# A nanobody against a helical face of 6-pyruvoyltetrahydropterin synthase

Let's begin with a tyrosine. It sits on a helix of our target, 6-pyruvoyltetrahydropterin synthase from Rhabditida, where it joins a phenylalanine and an isoleucine in an oily patch edged by glutamate.

Here is the target: MPTVTMERVEMFSACHRLHSKELSDAENKETFGKCNHVNGHGHNYVWKVKLRGEVDPVNGMVYDLAKLKKEMNLVLDTVDHRNLDVDVEFFKTTVSTSENVAIYMYETLKSVMSNPSVLYKVTIEETPKNVFTYKGK

And here is our starting nanobody: EVQLVESGGGLVQPGGSLRLSCVGSGRISSYLYMGWYRQAPGQEPEFLARIVIKDHLLYADSVKGRFTISRDLAKSTVYLQMDYLKPEDTAVYYCNAKSLINFREAWGQGTQVTVSS

A model of the two together, with the target as the first chain:
């Protein structure tokens, strides 16, 4: 059966502070600069989900888009209009870099999908110029 | 590390019911999901049910309509209500969870369920 790649895109807005509990205050300021400001800052993230799999010979799909939409919305509800560092358990102990946002979005989506074997990769755009991709390894 | 303790297994007659419990260490908010698998002798482990963020429920087709997963947030406990039990439901039932903190999976030691007249 042919293999097809499909992609669904969503957007969310969140605020955060780049701050590591493993660094001193001086080290945090040096490492993260303006992103370490105690009041935090925000981004309008773009989240891209790419699935890859064989086309089902009966229904003609790799994955049901209505189902994917609902599953992605479950994940979006944890981050959209949130302070990542306060509202998301993962980021209470993990620096909320865009790399870790990509990991979080991937792992959380994988856990809610009815068929996670087709999840190929997650891309997070922090800005149009800053793009981060995670494939599960 | 997440620790899981199952209880509620035992011997039941065909058509009977059992309720399994699984208590997890720590707060429920630290789990990405909690759920249940079973394994009969000589068989591969079989996924049964999972409760994920926002009370999103997943069920295997083989148990849908007979098994119900639920949770008690205050007790960090997940339950598997098993109704209309059949001899083929005989297996060791395992609680499974995935940490939201580090995405590692944990497994309980298992509880035996035997459906026999």
């Amino acid at each position: 059966m042919p293999t097809v790649t499909m992609e669904r895109v969503e957007m969310f807005s969140a605020c955060h502070r780049l701050h590591s509990k493993e660094l001193s205050d001086a080290e945090n300021k040096e490492t993260f600069g303006k992103c370490n400001h105690v009041n935090g800052h925000g981004h309008n993230y773009v989240w891209k989900v790419k699935l890859r799999g064989e086309v089902d010979p009966v229904n003609g799909m790799v994955y049901d888009l209505a189902k994917l939409k609902k599953e992605m919305n479950l994940v979006l509800d944890t981050v959209d209009h949130r302070n990542l560092d306060v509202d998301v358990e993962f980021f209470k102990t993990t620096v909320s870099t865009s790399e870790n946002v990509a990991i979080y979005m991937y792992e959380t989506l994988k856990s809610v999908m009815s068929n996670p074997s087709v999840l190929y990769k997650v891309t997070i755009e922090e800005t149009p110029k800053n793009v981060f991709t995670y494939k599960g390894k | 590390e997440v620790q899981l303790v199952e209880s509620g297994g035992g011997l039941v007659q065909p058509g009977g019911s059992l309720r399994l419990s699984c208590v997890g260490s720590g707060r429920i908010s630290s789990y990405l999901y909690m759920g249940w698998y079973r394994q009969a002798p000589g068989q591969e482990p079989e996924f049964l049910a999972r409760i994920v963020i926002k009370d999103h429920l997943l069920y295997a087709d083989s148990v849908k309509g007979r098994f119900t997963i639920s949770r008690d947030l205050a007790k960090s406990t997940v339950y598997l209500q098993m109704d209309y039990l059949k001899p083929e439901d005989t297996a060791v039932y395992y609680c499974n969870a995935k940490s939201l903190i580090n995405f590692r999976e944990a497994w309980g030691q298992g509880t035996q369920v035997t459906v026999s007249s």

Numbering runs sequentially along each chain, without an antibody scheme. Every structure and binding outcome here is computed, with no measurement behind it. Each variant is built from, and compared with, the best design so far: the incumbent.

## CDR1 and the aromatic patch

We start with L32Y in the binder's CDR1, where leucine rests against target T108 and S111. Taken on its own, L32Y is predicted to disfavor binding. The tyrosine finds no stable partner, and although new contacts form elsewhere, binder H56 lets go of target V112. The larger ring probably shifts how the binder sits.

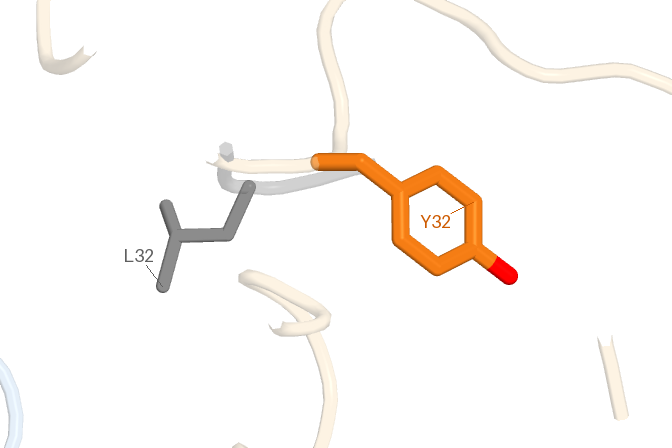
L32Y, with the old binder laid onto the new pose, shows the old side chain in gray and the new in orange; target residues, blue in other close-ups, are too distant to draw. In every panel, a dashed line is a polar contact in that particular model; the text goes by what most predictions agree on, which may be fewer bonds.

In CDR3, F103R replaces a ring nestled among target F90, I103, Y104 and E107. The computed call: worse. Arginine only grazes target N100 and I103, suggesting that a charged chain cannot stand in for a ring on this largely nonpolar surface.

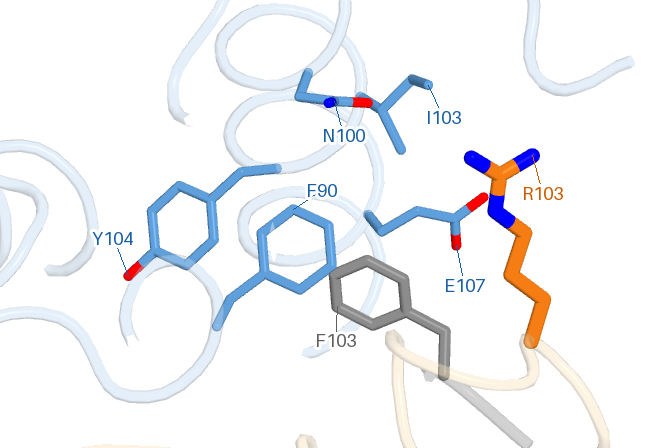
F103R beside target F90, N100, I103, Y104 and E107.

S29H+L32H+F103M changes both of those positions, plus a CDR1 serine that skims target E89. Bearing these mutations, the binder is predicted to bind far less strongly. It cannot be placed reliably, so no contacts tell us why. The starting design remains the incumbent.

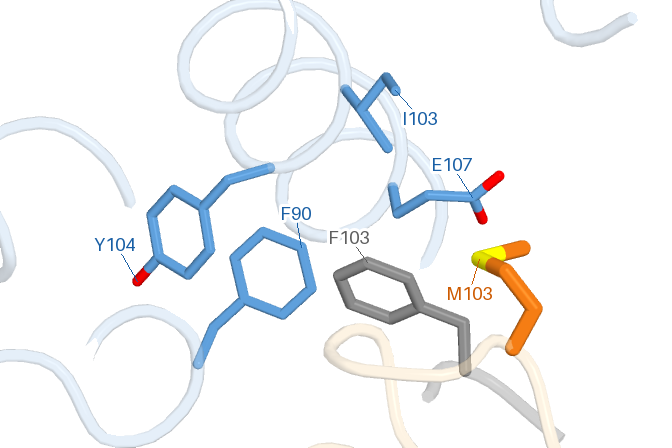
F103M, overlaid on the earlier pose, with target F90, I103, Y104 and E107.

Y33D replaces a CDR1 tyrosine lying against target S111. Grafting it onto the incumbent improves the modelled grip, and we carry it forward. Aspartate hydrogen-bonds to that serine, binder R50 bonds to the backbone of target S111 and M113, and binder I53 reaches target L74. A short hydrogen-bond acceptor plausibly suits the serine while making room for CDR2.

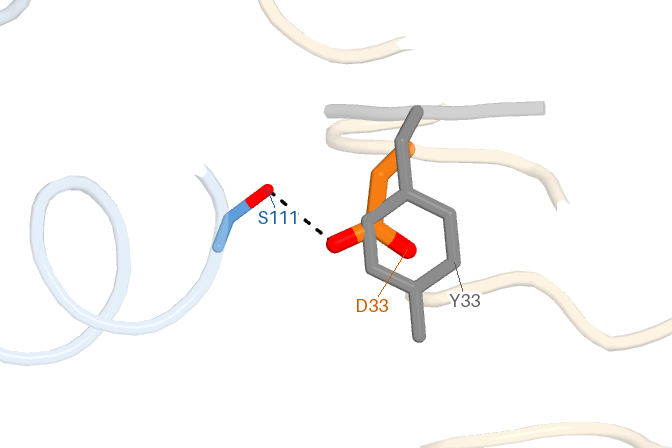
Y33D beside target S111.

## The helix around target S111 and its flanks

L32F+L100F exchanges two leucines, one against target T108 and S111, the other in CDR3 against target E89. Checked computationally, it looks like a downgrade. Both rings find partners: target E107 and S111 for F32, and target E89, F90 and Y104 for F100. But binder D33 loses its hydrogen bond, and binder R50 its bond to target M113. The added packing may not repay those losses.

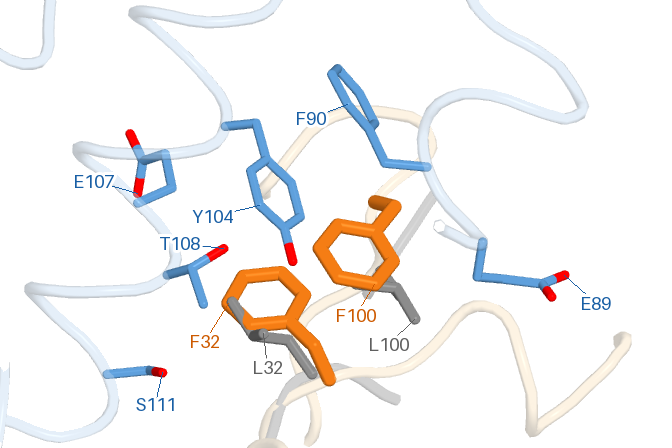
L100F+L32F with target E89, F90, Y104, E107, T108 and S111.

S29G+I53Y alters the serine near target E89 and a CDR2 isoleucine touching target L74, T108 and V112. Taken together, these mutations are predicted to disfavor binding strongly. No dependable pose emerges. Tyrosine might crowd the helices, or glycine might slacken CDR1.

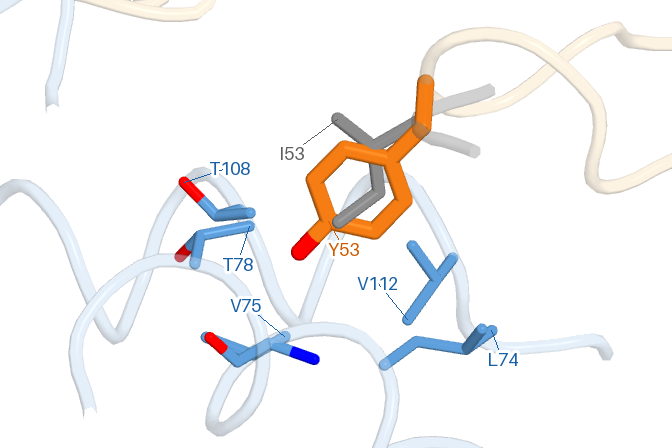
I53Y, overlaid on the earlier pose, with target L74, V75, T78, T108 and V112.

R50Y+K54R+L58F is all CDR2: the arginine bonds to the target backbone at S111 and M113, the lysine lies near the similarly charged target R82, and the leucine touches target V112. The predicted call: far worse. Placement becomes uncertain; losing the arginine's bonds is one possible cause.

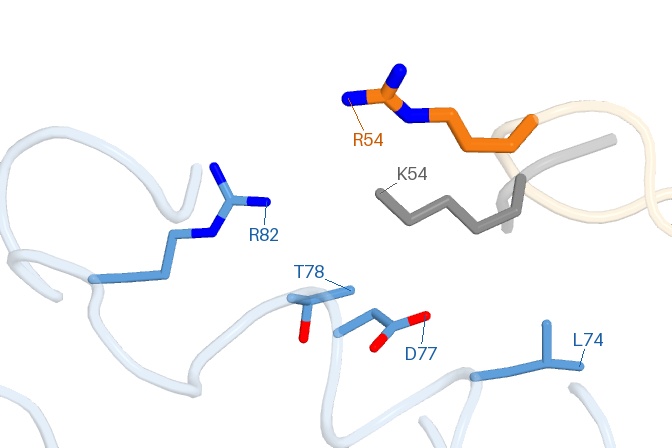
K54R, overlaid on the earlier pose, with target L74, D77, T78 and R82.

L32Y+D33S replaces the leucine on target T108 and S111 and the aspartate bonded to that serine. With this pair, the binder is expected to bind much more weakly. It has no trustworthy pose. L32Y already hurt alone, so we cannot separately blame D33S.

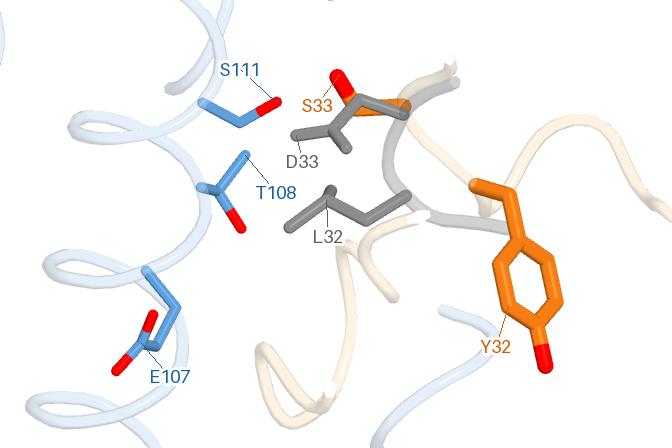
L32Y+D33S, overlaid on the earlier pose, with target E107, T108 and S111.

## The target's glutamates and the surface around its L74

L100K+I101A changes a CDR3 leucine on target E89 and an isoleucine that brushes target F90, T93 and T94. In the computation, this looks like an upgrade, and both mutations join the incumbent. Their partners stay the same, while binder I53 loses target T108. Lysine may suit the acidic neighbor, but no salt bridge appears, and the contacts do not explain the gain.

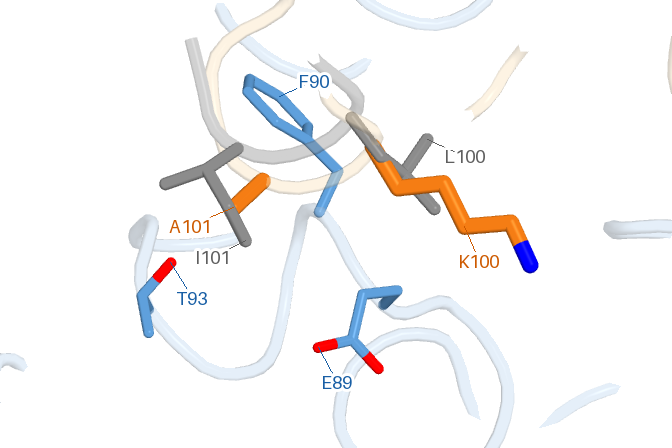
L100K+I101A beside target E89, F90 and T93.

I53V trims the CDR2 isoleucine spanning target L74 and V112. By itself, it is predicted to disfavor binding. Valine keeps target L74 but trades V112 for T78, perhaps because it is too short to bridge the same gap.

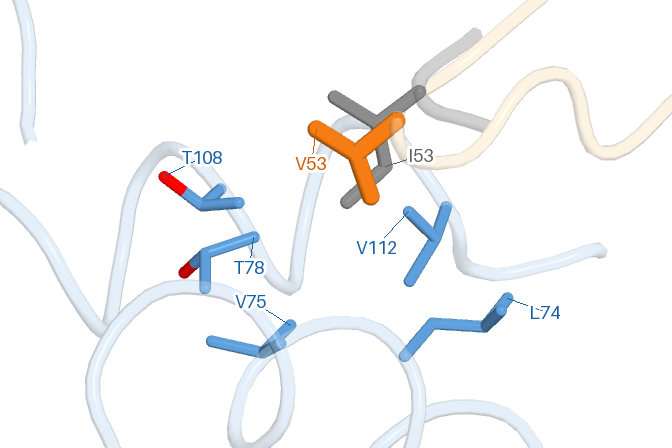
I53V among target L74, V75, T78, T108 and V112.

K98W replaces a CDR3 lysine that forms a salt bridge with target E107, close to the positive target K110. The computed call: far worse. The binder's position is unresolved. Tryptophan cannot supply the salt bridge, which probably matters more than relieving any repulsion, and its bulk may also hurt.

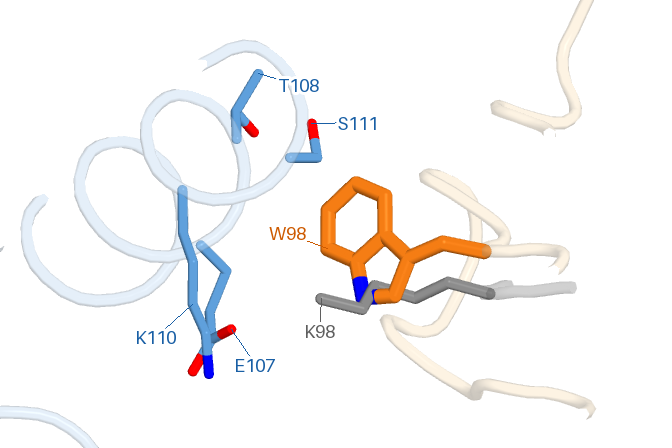
K98W with target E107, T108, K110 and S111.

R50K+K54Y+F103Q changes the arginine on target S111's backbone, the lysine now against target L74, and the ring in the aromatic patch. Bearing these mutations, the binder is predicted to bind far less strongly. K50 keeps the backbone bond, Y54 touches target L74 and bonds to D77's backbone, and Q103 touches target F90 and bonds to T108. Yet much of the patch is uncovered and binder K98's salt bridge is gone, losses that likely outweigh the new bonds.

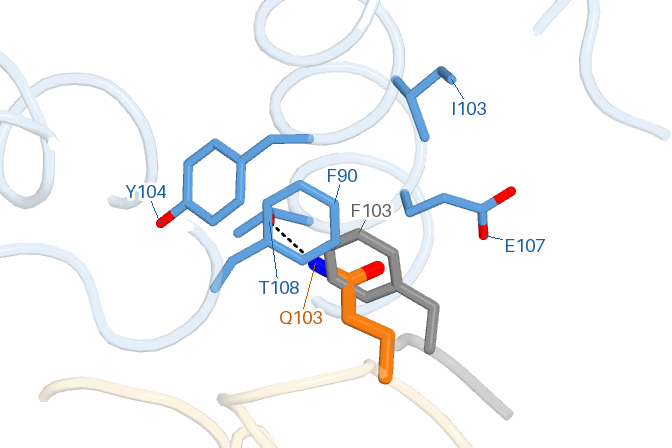
F103Q with target F90, I103, Y104, E107 and T108.

K54S+K98S shortens the lysines that meet target L74 and E107, respectively. Grafting it onto the incumbent greatly loosens the predicted grip. No convincing arrangement remains. This again fits a need for the salt bridge, though K54S may contribute.

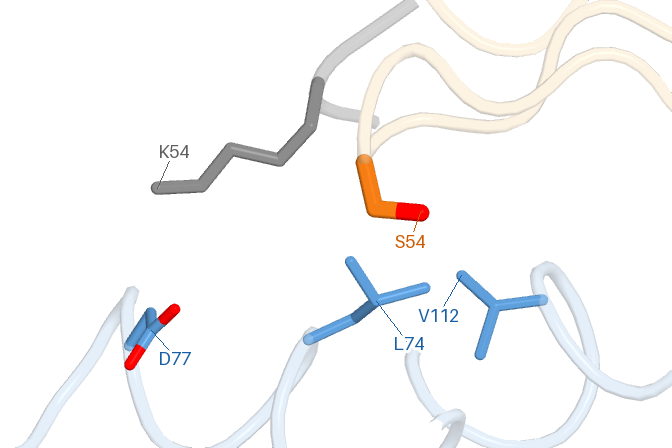
K54S, overlaid on the earlier pose, with target L74, D77 and V112.

## From target F90 across to V112

R50E+A101F+F103I changes the backbone-binding arginine, the alanine skimming target F90, T93 and T94, and the ring in the patch. Checked computationally, it looks like a major downgrade. We have no reliable pose to inspect, but glutamate cannot donate arginine's hydrogen bonds, and isoleucine may cover the patch poorly.

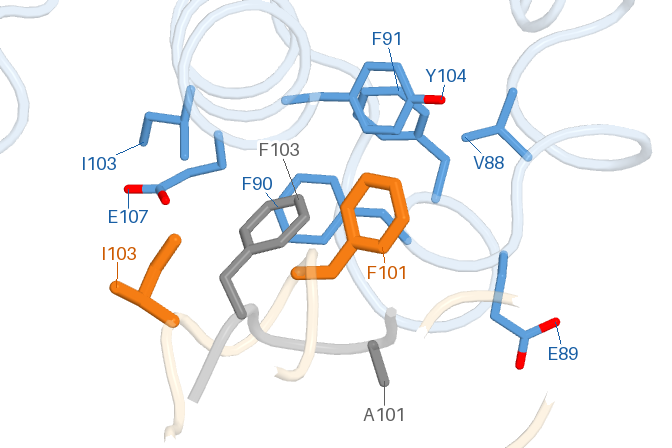
F103I+A101F, overlaid on the earlier pose, near target E89, F90, I103, Y104 and E107.

V52A+L58I+R104K alters two CDR2 residues on target V112 and a CDR3 arginine with no lasting target contact. As a group, these are predicted to favor binding, and all are kept. A52 and I58 still touch target V112, I58 adds target S114, and binder K104 stays free. Binder H56 regains its packing and backbone bond at target V112. CDR2 may settle more snugly, though no single mutation can take the credit.

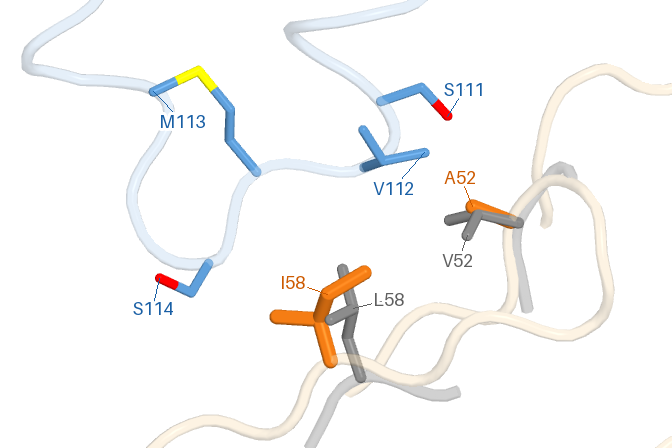
L58I+V52A with target S111, V112, M113 and S114.

I58L+A101I+F103L changes the isoleucine on target V112 and S114, the alanine brushing target E89, F90, T93 and T94, and again the ring in the patch. The predicted call: far worse. The complex is too uncertain to read. Since L58 and I101 both served in earlier incumbents, suspicion falls on F103L, although it is not isolated here.

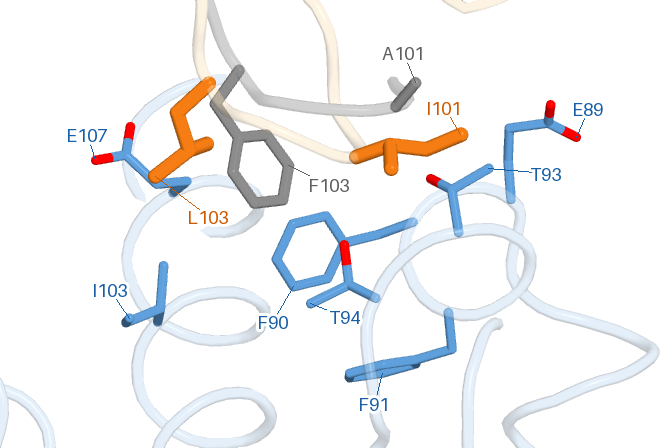
F103L+A101I, overlaid on the earlier pose, near target E89, F90, T93, I103 and E107.

D33S+I53K replaces the aspartate bonded to target S111 and the isoleucine across target L74 and V112. So mutated, the binder is expected to bind much less strongly. S33 hardly reaches its partner, K53 lies against target T78, and binder A52 and K54 lose target V112 and L74, respectively. Lost hydrogen bonding and lost nonpolar packing may both contribute.

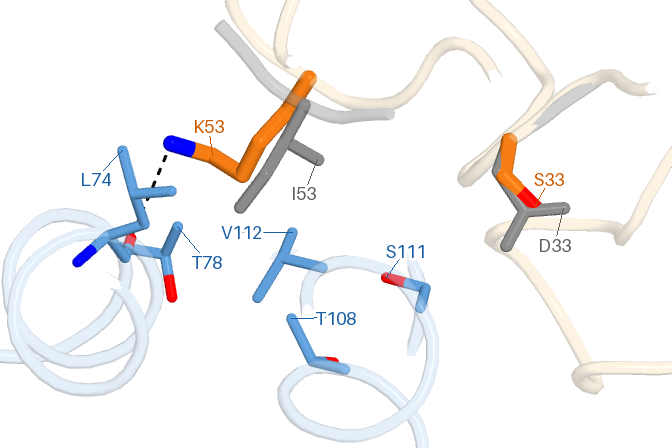
I53K+D33S with target L74, T78, T108, S111 and V112.

## The whole interface

The best design carries Y33D+V52A+L58I+L100K+I101A+R104K. It is predicted to bind far better than the start, with a confidently modelled interface.

Its sequence is: EVQLVESGGGLVQPGGSLRLSCVGSGRISSYLDMGWYRQAPGQEPEFLARIAIKDHLIYADSVKGRFTISRDLAKSTVYLQMDYLKPEDTAVYYCNAKSKANFKEAWGQGTQVTVSS

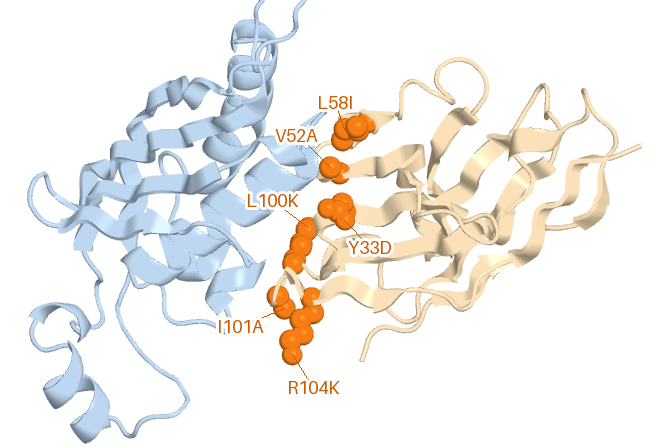
The final complex, with the target pale blue, the binder pale orange and side chains that differ from the start as orange spheres.

So what does this target want? In CDR3, the predictions favor phenylalanine at 103 against target F90, I103, Y104 and E107, and lysine at 98 to pair with that glutamate. In CDR1, they favor leucine at 32 and aspartate at 33, meeting target S111.

In CDR2, they favor isoleucine at 53 bridging target L74 and V112. The best design also keeps R50 and H56 bonded to the target backbone, and K54 paired with target D77. Binder K100 with A101, and A52 with I58 and K104, are supported only as groups.

The predictions argue against rings at binder position 32, against shortening 53, and against giving up the lysine at 98 or the phenylalanine at 103. Extra contacts do not appear to help when they cost the design its salt bridge or its hydrogen bonds around target S111.